The starting design is an 88-residue minibinder that lies against a bacterial FlgD/Vpr Ig-like domain-containing protein.

Target sequence: MEYDLSRSDVVSLTVVDLLGRQVRTLVFATQEPGRYMMVWDARDDAGQNLPSGMYLYRLRTGSSVLIKKMTLLK

Starting binder sequence: GNKVIVDEKPSYIMDPSEDFYDKSKSLAERLKNLKKVLVHLFTAEDLEEAIKQIKRLLDENKGEFSKKEIKEYIKAYENLKEELKKMQ

Two binder strands pair with the target's last strand through backbone hydrogen bonds, from target V65 to L73. The binder's helices and loops cover a hydrophobic surface formed by target L18, L19, M54, L56 and I67, while its acidic side chains meet target R21, R58, K68 and K69.

All structures and binding effects here are model predictions, not experimental findings. Each candidate is made from the best design so far, called the baseline. Residues belong to the binder unless marked as the target's.

The first candidate combines Y21→F and E64→K. Y21 hydrogen-bonds to target Q22, and E64 forms a salt bridge with target R21. The predicted interaction keeps about the strength of the baseline, and neither edit is retained. F21 rests against target V16, G20, Q22 and R58, while K64 puts a positive charge beside target R21. Added packing may offset the repulsion.

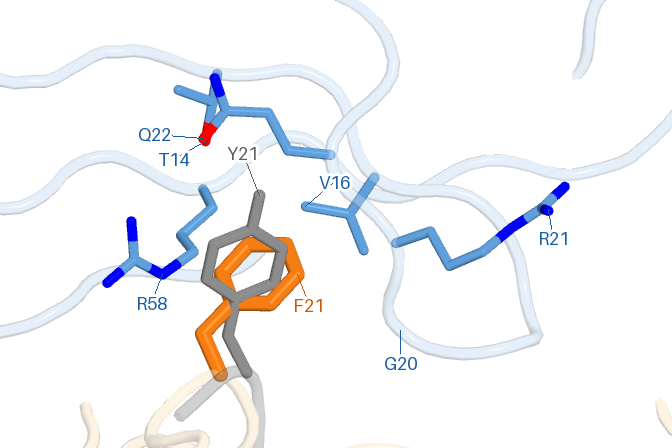
Y21→F near target V16, G20, Q22 and R58, with the old side chain gray, the new one orange and target residues blue. The close-ups each come from a single predicted structure, whose polar contacts are dashed; the description keeps to bonds found in a majority of the models.

Next come E49→Y in the second helix and Y73→M in the third. E49 touches target M54, and Y73 lies against target L19 and hydrogen-bonds to its backbone. In the model, this variant seems to bind far less strongly than the baseline. Y49 only grazes target M54, and M73 keeps the packing without the hydrogen bond. Either change could contribute, as could the lost salt bridge from E8 to target K68.

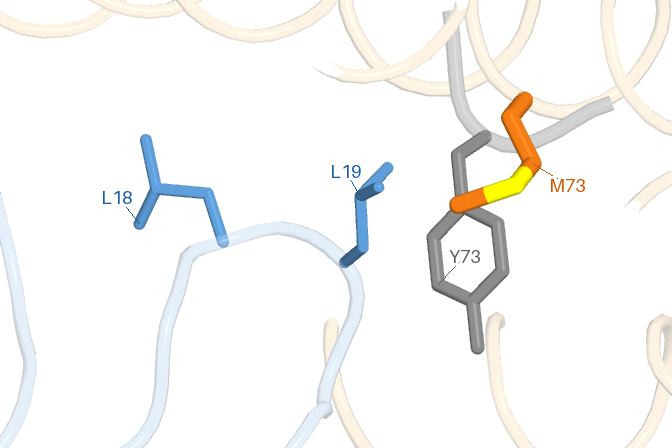
Y73→M beside target L18 and L19.

L41→S alters a first-helix residue resting on target I67 and K68, and the accompanying I54→F alters one covering target L18 and L19. The pair leaves the predicted hold looser than the baseline's. S41 makes a backbone hydrogen bond with target K69, F54 keeps the same partners, and D7 and E8 lose their salt bridges. Removing leucine's nonpolar bulk is a plausible cause, though the edits are not separated.

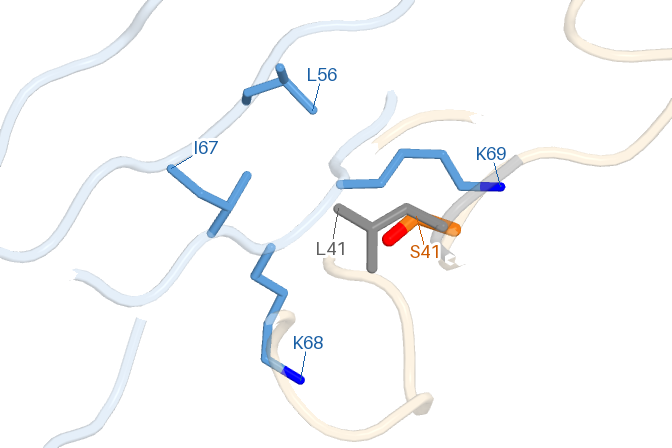
L41→S among target L56, I67, K68 and K69.

I13→V shortens a strand residue touching target L66, while L34→I reshapes a helix residue that only skims target L18. By prediction, this candidate may well bind as tightly as the baseline, which stands. V13 brushes target S64, V65 and L66, and I34 remains marginal, suggesting that close packing at position 13 adds little.

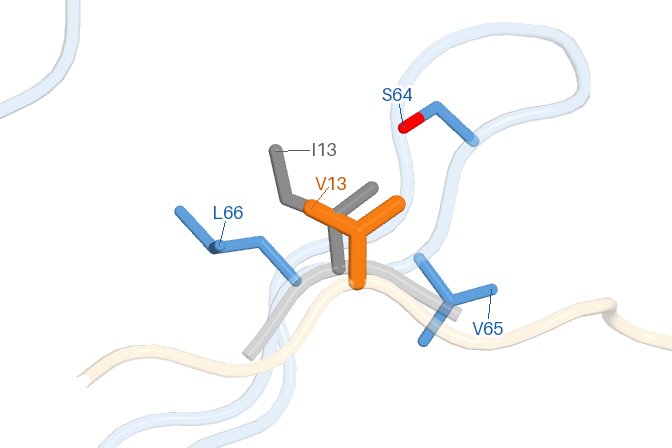
I13→V alongside target S64, V65 and L66.

E78→K reverses a charge in the third helix, where E78 has no lasting contact with the target. The computed interaction gains strength, and this candidate becomes the baseline. K78 makes no lasting contact either. Elsewhere, D19 gains a salt bridge with target R60 and F20 reaches target R58, while Y73 loses its hydrogen bond and some packing on target L18 and L19 lapses. The effect appears indirect, and the contacts do not establish its cause.

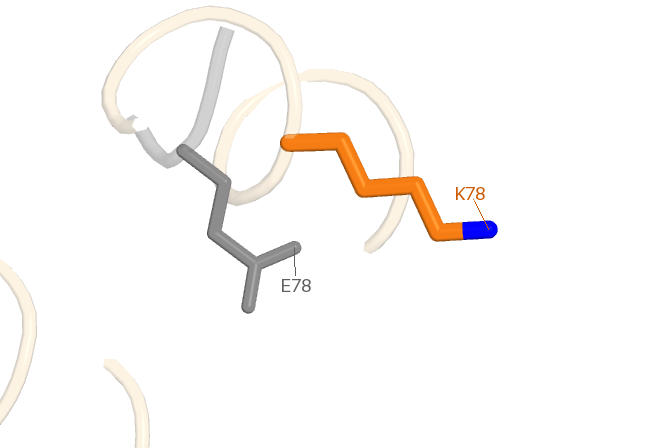
E78→K, with the old binder laid onto the new pose and no target residue close enough to draw.

N2→A trims a loop residue lying against target A42, L72 and K74. The variant seems, in the model, to bind about as strongly as the baseline and is set aside. A2 makes only glancing contacts, so the asparagine side chain probably contributes little.

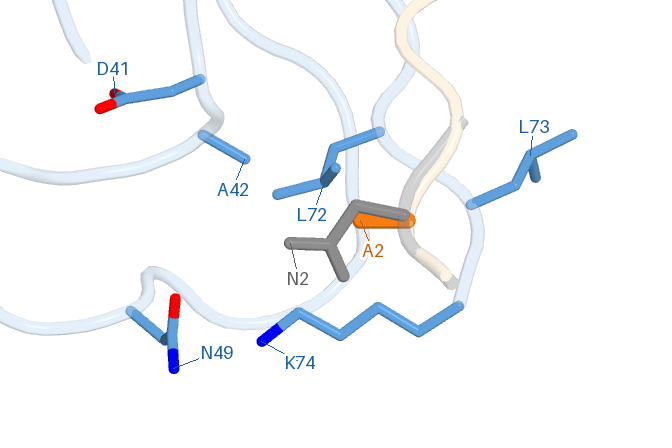
N2→A near target A42, L72, L73 and K74.

L57→M replaces a second-helix leucine that sits on target D17 and L19. The edit leaves the expected hold about as it was and is not kept. M57 touches both residues too, as might be expected of a similarly sized nonpolar side chain.

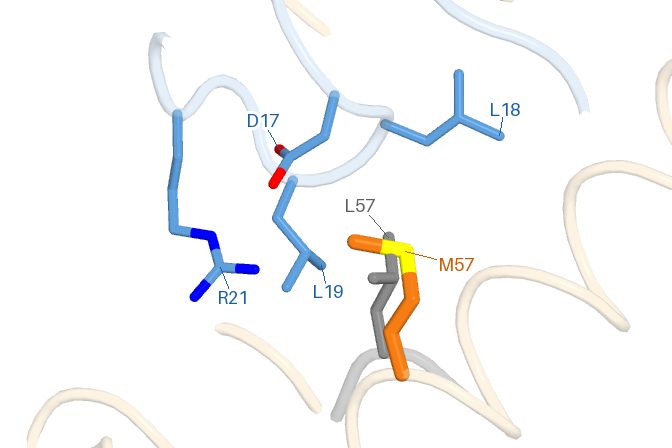
L57→M beside target D17, L18, L19 and R21.

Another candidate joins Y12→V with Y21→F. Y12 pairs through its backbone with target I67, and Y21 now lies against target Q22 and R58. As modelled, it may well bind less tightly than the baseline. V12 preserves the backbone bond and F21 meets target V16, G20 and R58, but neighbouring F20 loses target V16 and R58. Poorer seating of this loop may account for the decline.

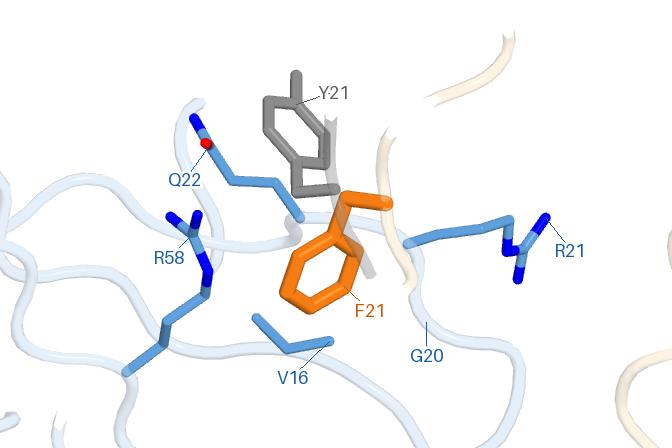
Y21→F among target V16, G20, R21, Q22 and R58.

L58→F and Y73→E change two helix residues that both touch target L19. The predicted interaction loses strength against the baseline. F58 maintains that contact, whereas E73 has no stable partner on the target. A carboxylate is probably a poor neighbour for leucine, although the bulk of F58 may also matter.

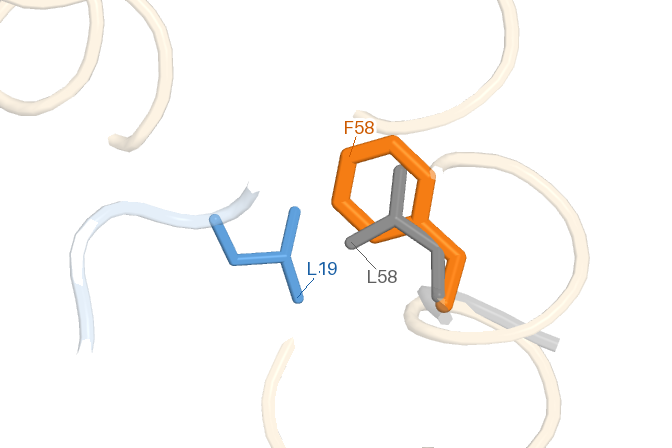
L58→F next to target L19.

K3→A and P16→Y fall at opposite ends of the paired strands. K3 shares a backbone hydrogen bond with target L73, and P16 rests on target S63 and S64. The modelled variant seems to bind much less strongly than the baseline. Y16 adds packing and a backbone bond to target S63, but A3 loses its strand bond and N2 loses its contacts. Fraying at the binder's N-terminus may outweigh the local gain, though either edit could be responsible.

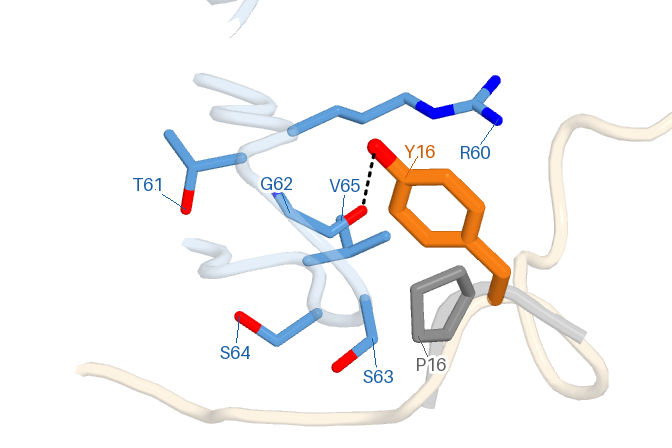
P16→Y beside the target stretch from R60 to V65.

Y21→F is then made alone, removing the hydroxyl from a ring that touches target Q22 and R58. It leaves the predicted hold essentially unchanged, and the baseline stays. F21 keeps both partners and adds target V16. The hydroxyl thus appears dispensable, which points to Y12→V, alone or in combination, as the liability in that earlier pair.

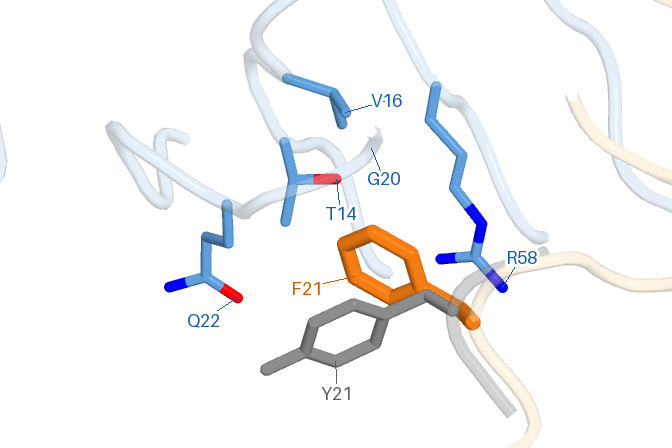
Y21→F near target T14, V16, G20, Q22 and R58.

M14→E and L41→R introduce charges at two nonpolar positions. M14 both touches target V65 and pairs with its backbone, while L41 covers target I67 and K68. The prediction is that this variant may well bind less tightly than the baseline. Neither new residue holds a contact, and S11 now bonds to the backbone of target I67, suggesting a shifted strand pairing. Charged groups probably suit this largely hydrophobic patch poorly.

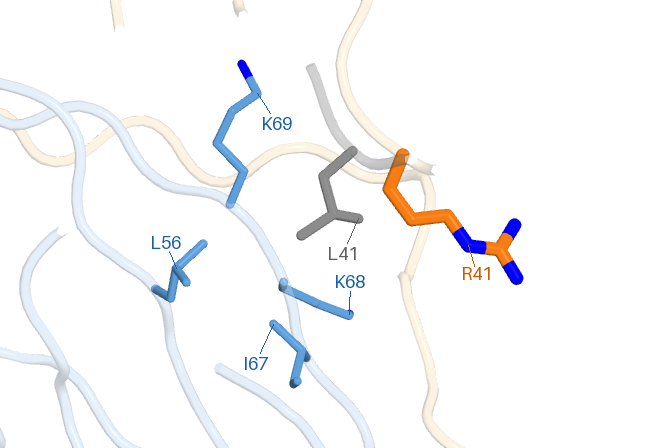
L41→R with target L56, I67, K68 and K69.

Y21→V comes together with D46→W. Y21 touches target Q22 and R58, while D46, in the second helix, touches target M54 and forms a salt bridge with target K69. The predicted interaction gains strength over the baseline, and both edits are carried forward. V21 keeps its partners and adds target V16, and W46 lies against target M54 and K69 without the salt bridge. A broad indole against methionine and the lysine's aliphatic stem may more than repay that loss, but neither edit can be credited alone.

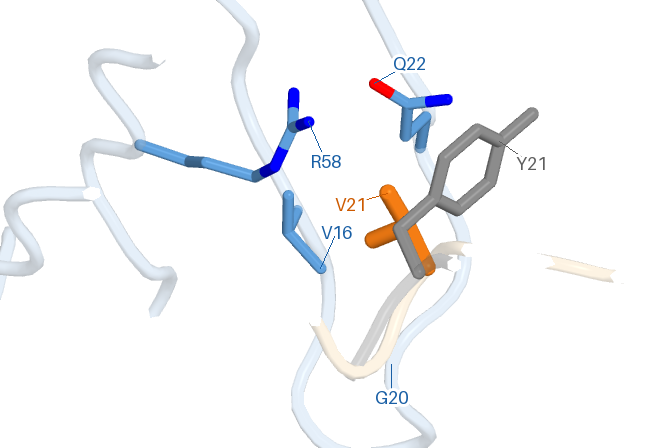
Y21→V among target V16, G20, Q22 and R58.

I5→F enlarges a first-strand residue whose backbone pairs with target T71. It seems from the model that the variant binds about as strongly as the baseline, which is unchanged. F5 keeps the bond and reaches target L73, with no evident benefit from the extra packing.

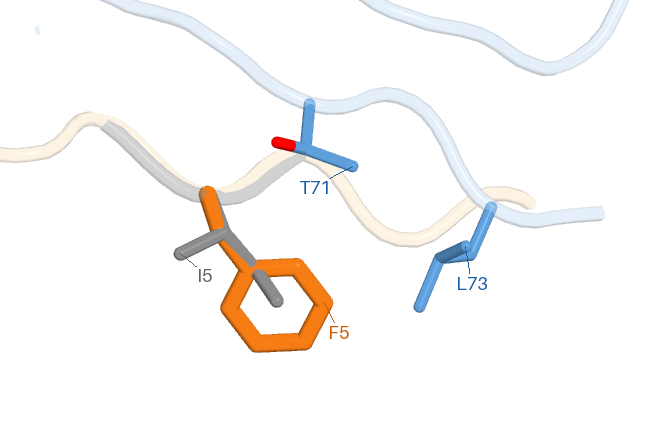
I5→F alongside target T71 and L73.

Y12→F and L41→M are both chemically conservative. Y12 pairs with the backbone of target I67, and L41 sits on target I67 and K68. Together they leave the computed hold looser than the baseline's. Both positions keep their contacts and M41 adds target K69, but M14 loses target I67, L38 loses target L56, and E8 no longer lies against target K68. Small changes in shape here may disturb the surrounding fit.

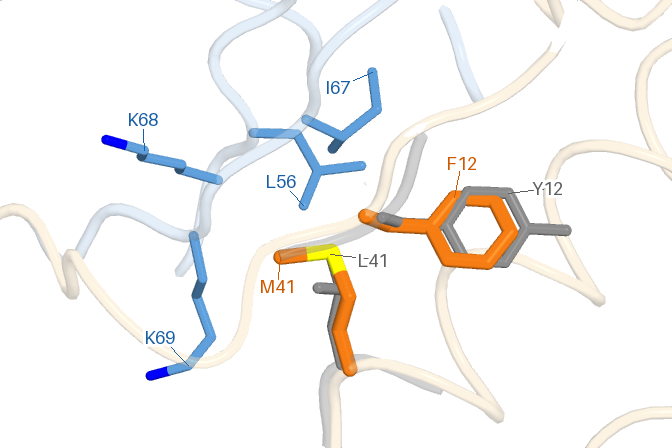
L41→M and Y12→F near target L56, I67, K68 and K69.

S11→A removes a hydroxyl from a loop residue touching target K68. Taken alone, it may well match the baseline in predicted affinity, and it is not adopted. A11 makes the same contact, which apparently needs no polar group.

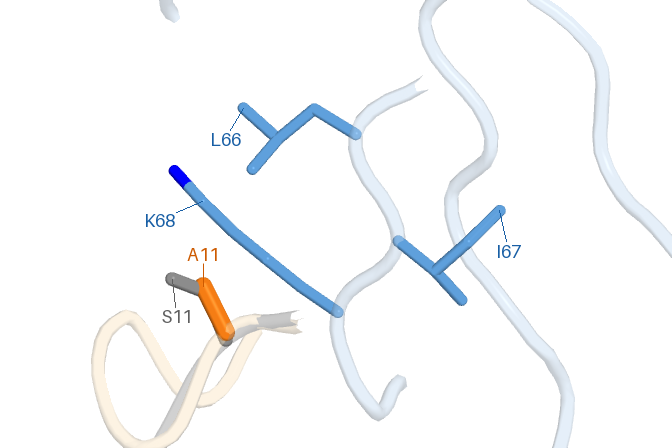
S11→A beside target L66, I67 and K68.

V4→I adds a carbon to a strand residue resting on target W40 and M70. The modelled interaction keeps roughly the strength of the baseline, so valine stays. I4 meets the same two residues, suggesting that the site accepts either branched side chain.

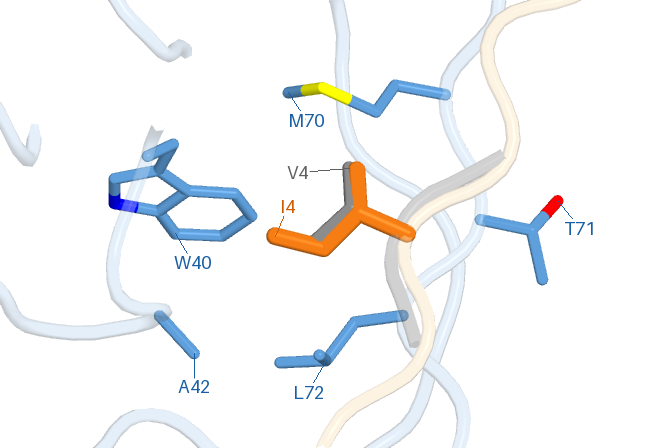
V4→I near target W40, A42, M70 and L72.

M14→Y and L41→F bring in two aromatic rings. M14 pairs with target V65 and touches target V65 and I67, and L41 contacts target I67 and K68. This candidate seems, by prediction, to bind far less strongly than the baseline. Y14 loses the backbone bond and merely grazes target S63, and F41 has no persistent contact. The rings may be too bulky to fit around target I67, though their separate effects are unknown.

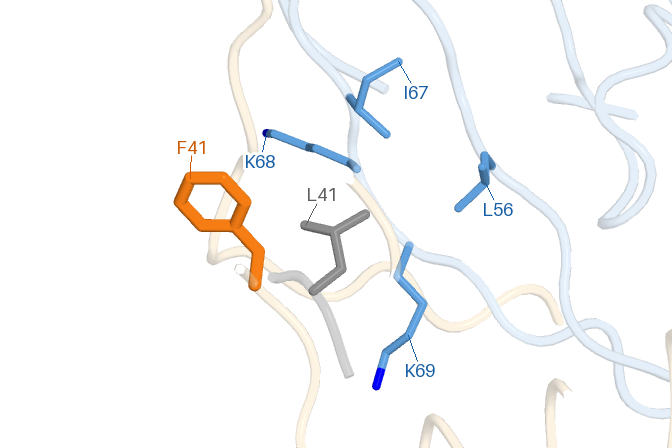
L41→F with target L56, I67, K68 and K69.

I5→R and L57→H make two positions more polar. I5 pairs with the backbone of target T71, and L57 lies on target D17 and L19. The edits leave the predicted hold much as it was and are not retained. R5 keeps the backbone bond, while H57 stays on target L19 and hydrogen-bonds to target R21, perhaps making up for its lost contact with target D17.

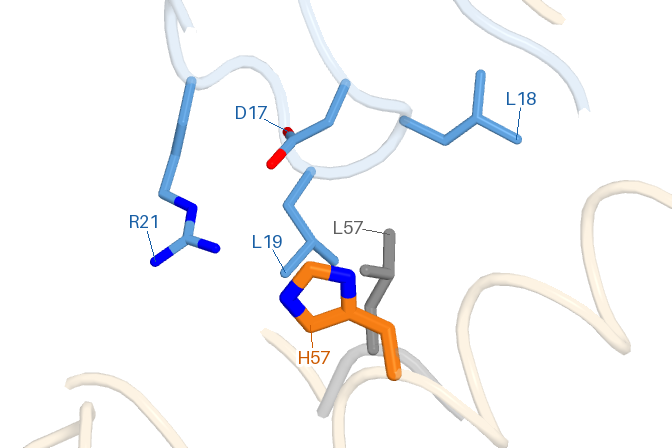
L57→H beside target D17, L18, L19 and R21.

The best design overall carries Y21→V, D46→W and E78→K. It is predicted to bind far more strongly than the starting design, and its interface is modelled with confidence.

Final binder sequence: GNKVIVDEKPSYIMDPSEDFVDKSKSLAERLKNLKKVLVHLFTAEWLEEAIKQIKRLLDENKGEFSKKEIKEYIKAYKNLKEELKKMQ

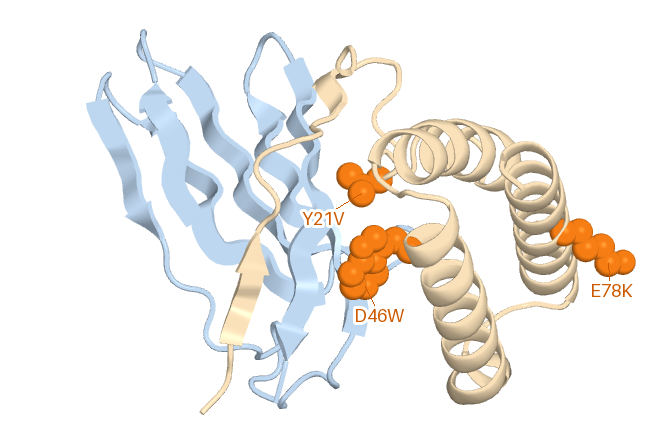
The final complex, with the target pale blue, the binder pale orange and the side chains changed by Y21→V, D46→W and E78→K as orange spheres.

The predictions favor a binder that pairs along the target's last strand, using the backbones of positions 3, 5, 7, 12 and 14 against target L73, T71, K69, I67 and V65. Position 5 accepts very different side chains, and position 4 takes valine or isoleucine. The region around target I67 appears more selective, favoring Y12, the flexible nonpolar M14 and the aliphatic L41. Every candidate that changes one of these weakens predicted binding, although each carries two edits.

Beyond the strands, the predictions favor nonpolar cover for target L18 and L19 from I54, L58, F65 and Y73, with more latitude at position 57. They also favor the combination of a small hydrophobic residue at 21 with tryptophan at 46 over target M54 and K69, and lysine at 78 for reasons the contacts leave open. Acidic D7, E8, D19 and E64 meet the target's basic residues, though not every salt bridge appears essential. The changes to avoid, on the evidence of paired edits, are charges or aromatic rings at 14 and 41, replacement of Y73, and anything that loosens the strand pairing.